An asparagine on a strand of the target, a bacterial DUF4440 domain-containing protein, lay beneath a cluster of CDR-H2 side chains from an antibody Fv. The structures here were modeled rather than measured, so every effect on binding is a prediction.

Target: MNKEQIENLTQHWINTLGTQSPEQVVNLYTDDAILIPTVSNEIRESKEAKLNYFETFLQKKPKANIIESTVTLNADGATHTGKYVFNLETDQGEKSVTCRFTFQFKQIENGEWKITHHHSSLNPEN

Starting Fv: VH: QVQLQQPGTELVKPGASVKLSCKASGYTSTSYVMHWVKQRPGQGLEWIGHIFSTNDNANYNEKFKRMATLTVDKSSSTAYMQLSSLTSEDSAVYYCARGNYKRRGAATYWGQGTSVTVSS VL: EIQMTQTTSSLSASLGDRVTISCRASQDVDNELNWYQQKPDGTVKLLIYYTNKLESGVPSRFSGSGSGTDYSLTISNLEQEDIATYFCQQLKDLKGTFGGGTKLEIK

This is the structural model for those sequences.
């Protein structure tokens, strides 16, 4: 796996938000993957907790685009850090917000690459 | 290097719509952002909006949100902007301009512009 | 909407001069500030992105600076080919707006 292929995994996660299917999004994670989401106080450590998060988050019809990207390759995984800009639908219209992200990917036994950790946070200085 | 081809002129009647094209050549990347920019004679540049090729995500300047629609046809390497309900205030040169995340979205390549004239 | 102001609409300078063009944002733009040059024939090119990053092929006599709401483009050792209009553009959260432009003339 090269750096571009890891960036494509994150792009695939972004594109999967467009399906509006919490199940398809959560299927990109391992069941025990840790999700620390931007817009919830609860850290999501189970498949059910992640499903509950995306059932709510996808109601905002999120779209995103990467604006900053760094990939670190490891023997059994990769870490992708950077920034993405979300467009969210709210009752006051469309809102754009820049978030910082970390994705950890690992190759599982069947050869697929899945998310094992995902942290997303607001840019603190605005 | 990327080259962006735009038609030179379009004549449009008030109240009508026009669909402007921007065809890219000479590039190898499918991940880009296409900006659209308006310039009336003797005036500055106005950002209309942009569209990302990877997911068709479009964002607009609030001034243009009701009249402009951005699309991308990846198979023909062509971006489009449709402008609706045109008035004489919409007579301008319209540029397409392309960037990517390595320039933080800034527009590295510019088309020559299409001159749109709205006249009765 | 973030508004961008270039208070100097026209500027005259001599060859070899150092010229500074200012741009002010209505709110903090997180250094997401670009500079473009438009030649008299209408041709536009990127000079500076992200406040101070020089685009490939742009002469080193161009430089950018600033933070928060206040940004500047500096042209050192002004040359005839620098006759153009210069626009700032913010791209905070990828939603851009341009300043009104500063037309530079050589006297």
């Amino acid at each position: 796996m090269n750096k571009e292929q890891i960036e494509n995994l994150t792009q695939h996660w972004i594109n999967t938000l467009g399906t509006q299917s919490p199940e398809q999004v959560v299927n990109l994670y391992t069941d025990d993957a840790i999700l620390i989401p931007t817009v919830s106080n609860e850290i999501r450590e189970s498949k059910e907790a992640k499903l509950n998060y995306f059932e709510t988050f996808l109601q905002k019809k999120p779209k995103a685009n990467i604006i900053e990207s760094t990939v670190t390759l490891n023997a059994d995984g990769a870490t992708h850090t950077g920034k993405y800009v979300f467009n969210l639908e709210t009752d006051q219209g469309e809102k754009s917000v820049t978030c910082r992200f970390t994705f950890q990917f690992k190759q599982i036994e069947n050869g697929e690459w899945k998310i094992t950790h995902h942290h997303s946070s607001l840019n603190p200085e605005n | 290097q990327v080259q962006l081809q735009q038609p030179g002129t379009e004549l449009v009647k008030p109240g009508a719509s026009v669909k402007l094209s921007c065809k890219a050549s000479g590039y190898t990347s499918t991940s880009y952002v296409m900006h659209w920019v308006k310039q009336r004679p003797g005036q500055g540049l106005e950002w209309i909006g942009h569209i990302f090729s990877t997911n068709d995500n479009a964002n607009y300047n609030e001034k243009f949100k009701r009249m402009a629609t951005l699309t991308v046809d990846k198979s023909s390497s062509t971006a489009y902007m449709q402008l609706s309900s045109l008035t004489s205030e919409d007579s301008a040169v319209y540029y397409c301009a392309r960037g990517n995340y390595k320039r933080r979205g800034a527009a590295t390549y510019w088309g020559q512009g299409t001159s749109v004239t709205v006249s009765s | 909407e973030i508004q961008m102001t270039q208070t100097t609409s026209s500027l005259s300078a001599s060859l070899g001069d150092r010229v500074t063009i200012s741009c002010r944002a209505s709110q903090d733009v997180d250094n997401e500030l670009n500079w473009y040059q438009q030649k008299p024939d209408g041709t536009v090119k990127l000079l500076i992105y992200y406040t101070n990053k020089l685009e490939s092929g742009v002469p080193s006599r161009f430089s950018g600076s600033g933070s928060g709401t206040d940004y500047s483009l500096t042209i050192s050792n002004l040359e005839q080919e620098d006759i153009a209009t210069y626009f700032c553009q913010q791209l905070k959260d990828l939603k851009g707006t341009f300043g009104g432009g500063t037309k530079l003339e050589i006297k």

Numbering is sequential along each chain. Binder residues are marked VH or VL, and the others belong to the target. That asparagine, N65, shared the site with nonpolar I67 and V85, the strand segment S96 to T98, and helix residues E7 and Q11.

The first candidate combined VH Y101→R with VL D28→E and ranked lower than the start. In CDR-H3, the tyrosine had hydrogen-bonded to E7 while resting on I67 and S69; the CDR-L1 aspartate had touched N126. Arginine might pair with E7 but would replace the ring poorly. No reliable pose emerged to test that idea.

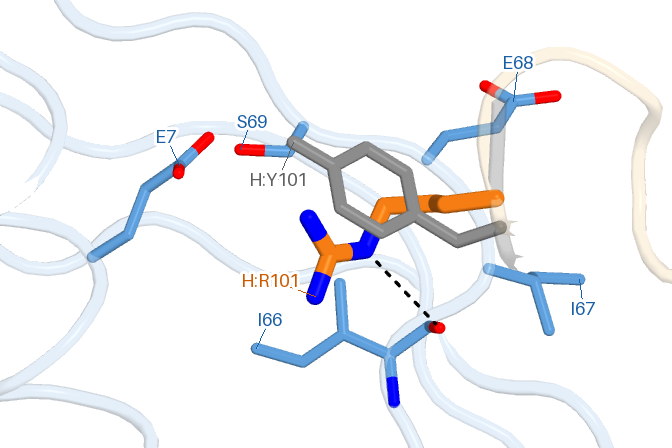
VH Y101→R near E7, I67 and S69, with the old side chain gray, the new one orange and target residues blue. Dashes in these pictures mark polar contacts in a single prediction; the text follows the consensus of the predictions, so the two can differ.

With VH N55→Y and VL D93→G, predicted binding was much weaker. The asparagine had hydrogen-bonded to N65 and the A64 backbone, and the CDR-L3 aspartate to both the side chain and backbone of T98. Tyrosine cannot mimic a short amide and glycine has no side chain, so either swap could have been costly.

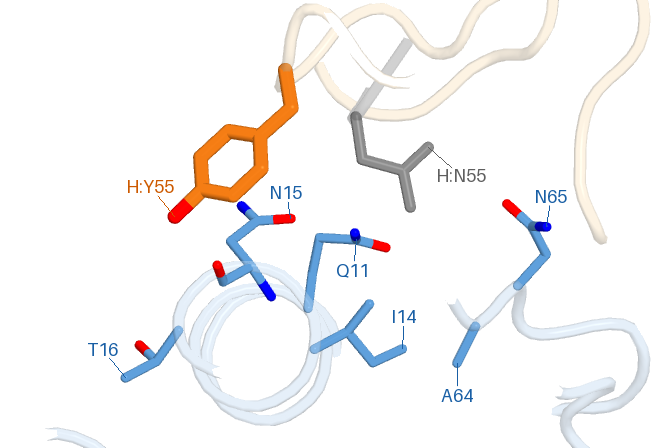
VH N55→Y beside A64 and N65.

VH T54→F together with VH N57→Y underperformed badly in silico. The threonine had leaned on Q11, while the asparagine had lain against K63 and bridged N65 and N87 with hydrogen bonds. Rings may have crowded this polar patch, though the complex could not be modeled with confidence.

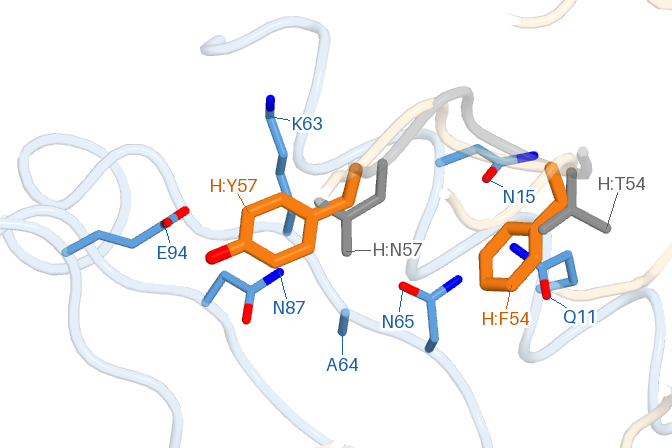
VH T54→F and VH N57→Y, overlaid on the earlier pose, near Q11, N65 and N87.

A candidate carrying VL D30→H and VL L94→W ranked far lower. The aspartate had contacted N126, and the leucine had nestled against I67 and V85. Tryptophan kept the nonpolar character but was perhaps too large; its share of the loss could not be separated.

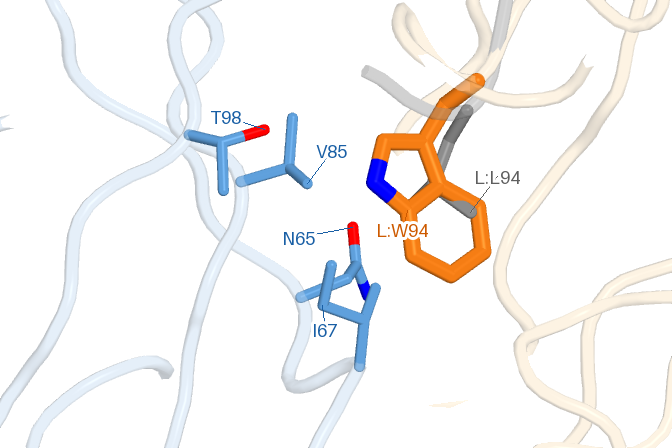
VL L94→W, overlaid on the earlier pose, beside I67 and V85.

The single swap VL D93→R was predicted to bind much more weakly. It replaced a short hydrogen-bond acceptor, seated against S96 and T98, with a long, positively charged donor. Arginine probably could not fit so close to the strand, and the pose became uncertain.

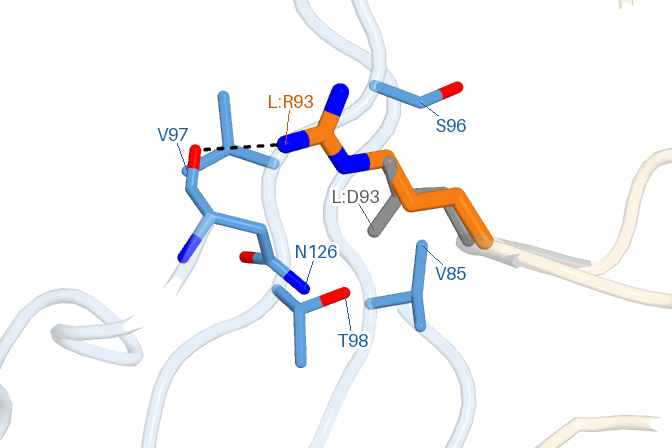
VL D93→R beside S96, V97 and T98.

VH F52→N, also made alone, ranked far below the start. The phenyl ring had lain against N65. Although an amide might seem a natural partner for another amide, the result suggested that the ring's broad surface mattered more, whether for covering N65 or for shaping CDR-H2.

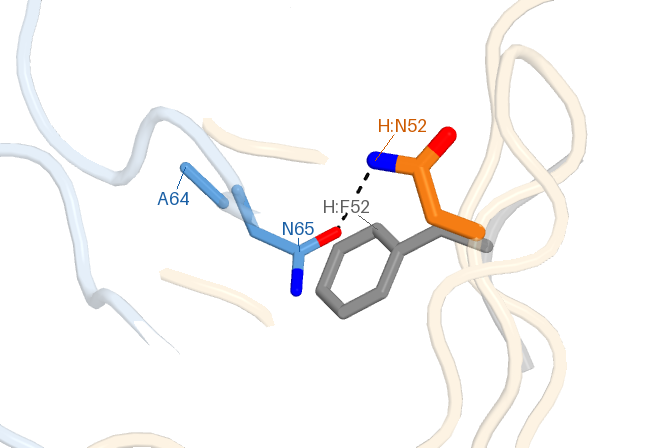
VH F52→N next to A64 and N65.

Predicted binding was also much weaker with VH N59→S and VL E32→F. The asparagine had hydrogen-bonded to N87, which the shorter serine might not reach. The CDR-L1 glutamate had only grazed I67, so its contacts said little about the effect of a ring there.

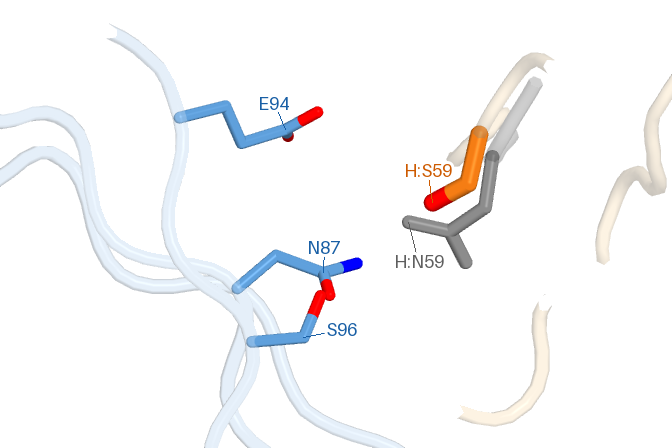
VH N59→S, overlaid on the earlier pose, near N87, E94 and S96.

VH N57→Y returned, now with VL E32→Q, and the candidate ranked far lower. Both candidates with this tyrosine had thus lost a dependable pose. That pointed toward the asparagine's bridge between N65 and N87, although the swap was never tried alone.

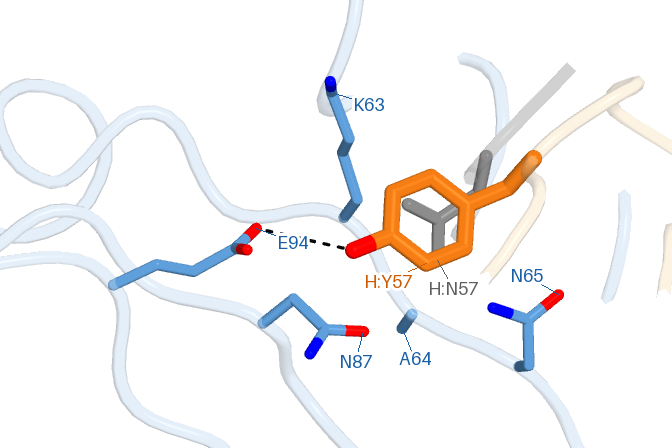
VH N57→Y among K63, N65 and N87.

Pairing VH F52→V with VL D30→K underperformed by a wide margin in silico. Valine offered a much smaller nonpolar surface to N65, and lysine reversed a charge beside N126. Removing the ring had already been costly alone, so it was the likelier cause.

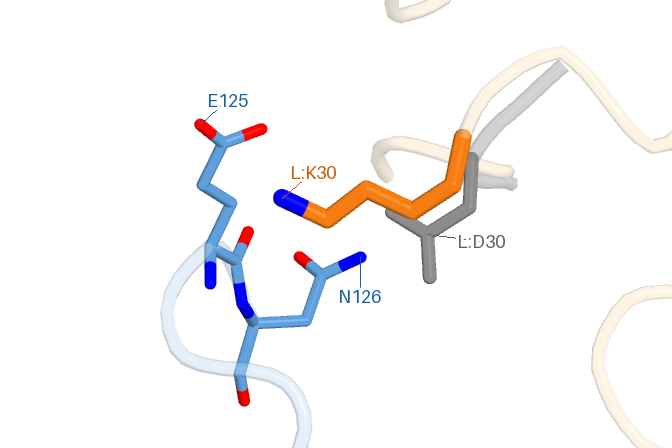
VL D30→K, overlaid on the earlier pose, near E125 and N126.

The candidate with VL D28→R and VL D93→H was predicted to bind more tightly and became the running best. Arginine touched N126, as the aspartate had. Histidine gave up the bond to the T98 backbone but still hydrogen-bonded to that residue, and it lay across S96, V97 and T98. Its compact ring may have suited the strand better than arginine's long chain, though the credit belonged to the pair.

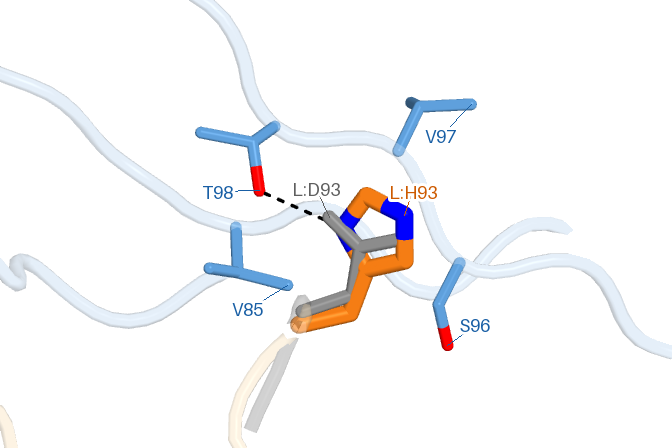
VL D93→H alongside S96, V97 and T98.

On that background, VL D30→S and VL K95→L ranked higher and were both carried forward. Serine merely brushed E125 and N126, like the aspartate in the running best. Leucine lost the lysine's hydrogen bond to S96 and made only faint contact. These contacts did not explain the gain, although removing a negative charge near E125 may have helped.

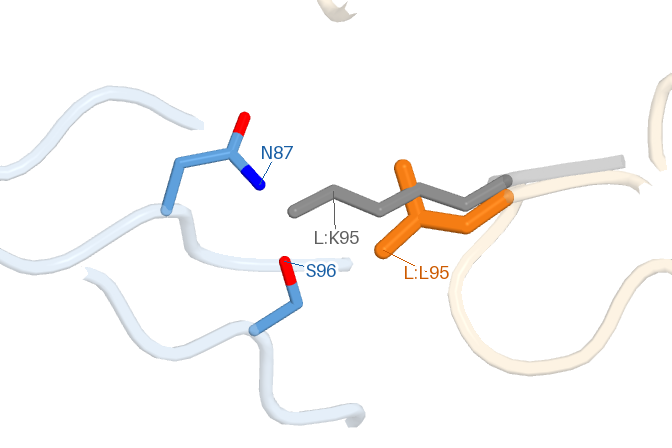
VL K95→L near N87 and S96.

Next, VH G105→N alone outperformed the running best in silico and took its place. The CDR-H3 glycine had made no consistent contact, whereas asparagine hydrogen-bonded to the I66 backbone. VH Y101 also gained contact with I66, and the VH T54 backbone bonded to N15. The short amide apparently found an available backbone group and helped seat the neighboring loops.

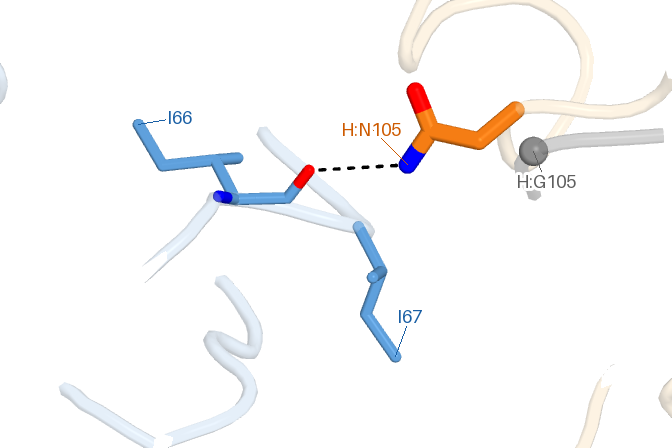
VH G105→N beside I66 and I67.

VL R28→K with VL L94→Y ranked far below this running best and gave no trustworthy pose. The arginine had by then formed a hydrogen bond to the N126 backbone, which lysine might not preserve. Tyrosine, like tryptophan earlier, put a large ring where leucine had fitted against I67 and V85.

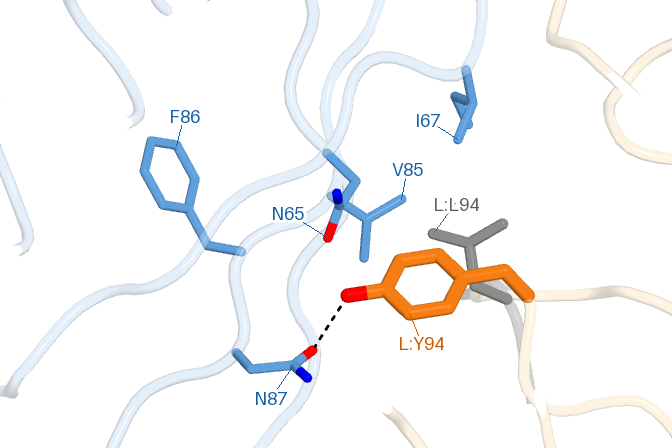
VL L94→Y near N65, I67 and V85.

With VH T54→Y and VH Y101→I, predicted binding was weaker. The new tyrosine stayed against Q11 and hydrogen-bonded to N65 and the I66 backbone, but the bond to N15 disappeared. Isoleucine touched I66, I67 and E68, yet lost S69 and the hydrogen bond to E7. VL H93 also slipped off V97. The new contacts apparently did not repay those losses.

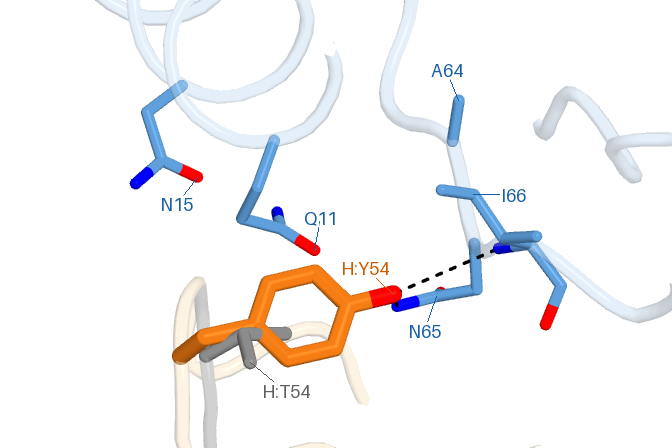
VH T54→Y among Q11, N15, N65 and I66.

The best design overall carried VH G105→N and VL D28→R, D30→S, D93→H and K95→L. It ranked far higher than the start, with a confidently modeled interface.

Final Fv: VH: QVQLQQPGTELVKPGASVKLSCKASGYTSTSYVMHWVKQRPGQGLEWIGHIFSTNDNANYNEKFKRMATLTVDKSSSTAYMQLSSLTSEDSAVYYCARGNYKRRNAATYWGQGTSVTVSS VL: EIQMTQTTSSLSASLGDRVTISCRASQRVSNELNWYQQKPDGTVKLLIYYTNKLESGVPSRFSGSGSGTDYSLTISNLEQEDIATYFCQQLKHLLGTFGGGTKLEIK

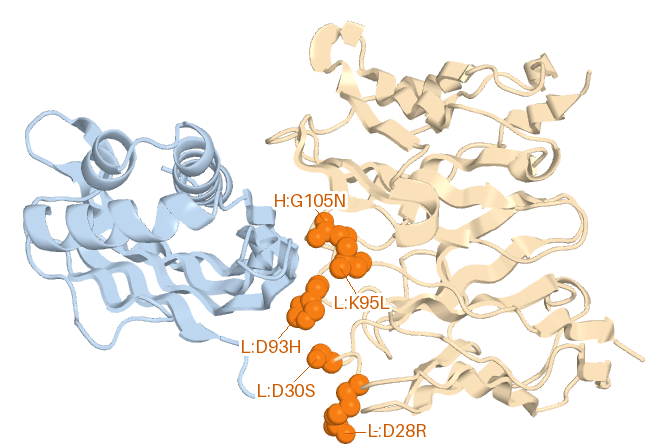
The final complex, with the target pale blue, the binder pale orange and side chains that differ from the start as orange spheres.

For this target, the predictions favored an aromatic ring at VH F52 over N65, with short amides at VH N55, N57 and N59 bonding to A64, N65 and N87. They also favored an amide at VH N105 for the I66 backbone, a ring with a hydroxyl at VH Y101 for I67 and E7, and a medium aliphatic side chain at VL L94 for I67 and V85. VL H93 along S96 to T98 and VL R28 at N126 were favored as a pair, while the salt bridge from VH R104 to E68 went untested.

The clearest swaps to avoid were VH F52→N and VL D93→R, each tried alone. The predictions also disfavored large rings in place of VH T54, N55 or N57 or VL L94, though that evidence came only from combined swaps.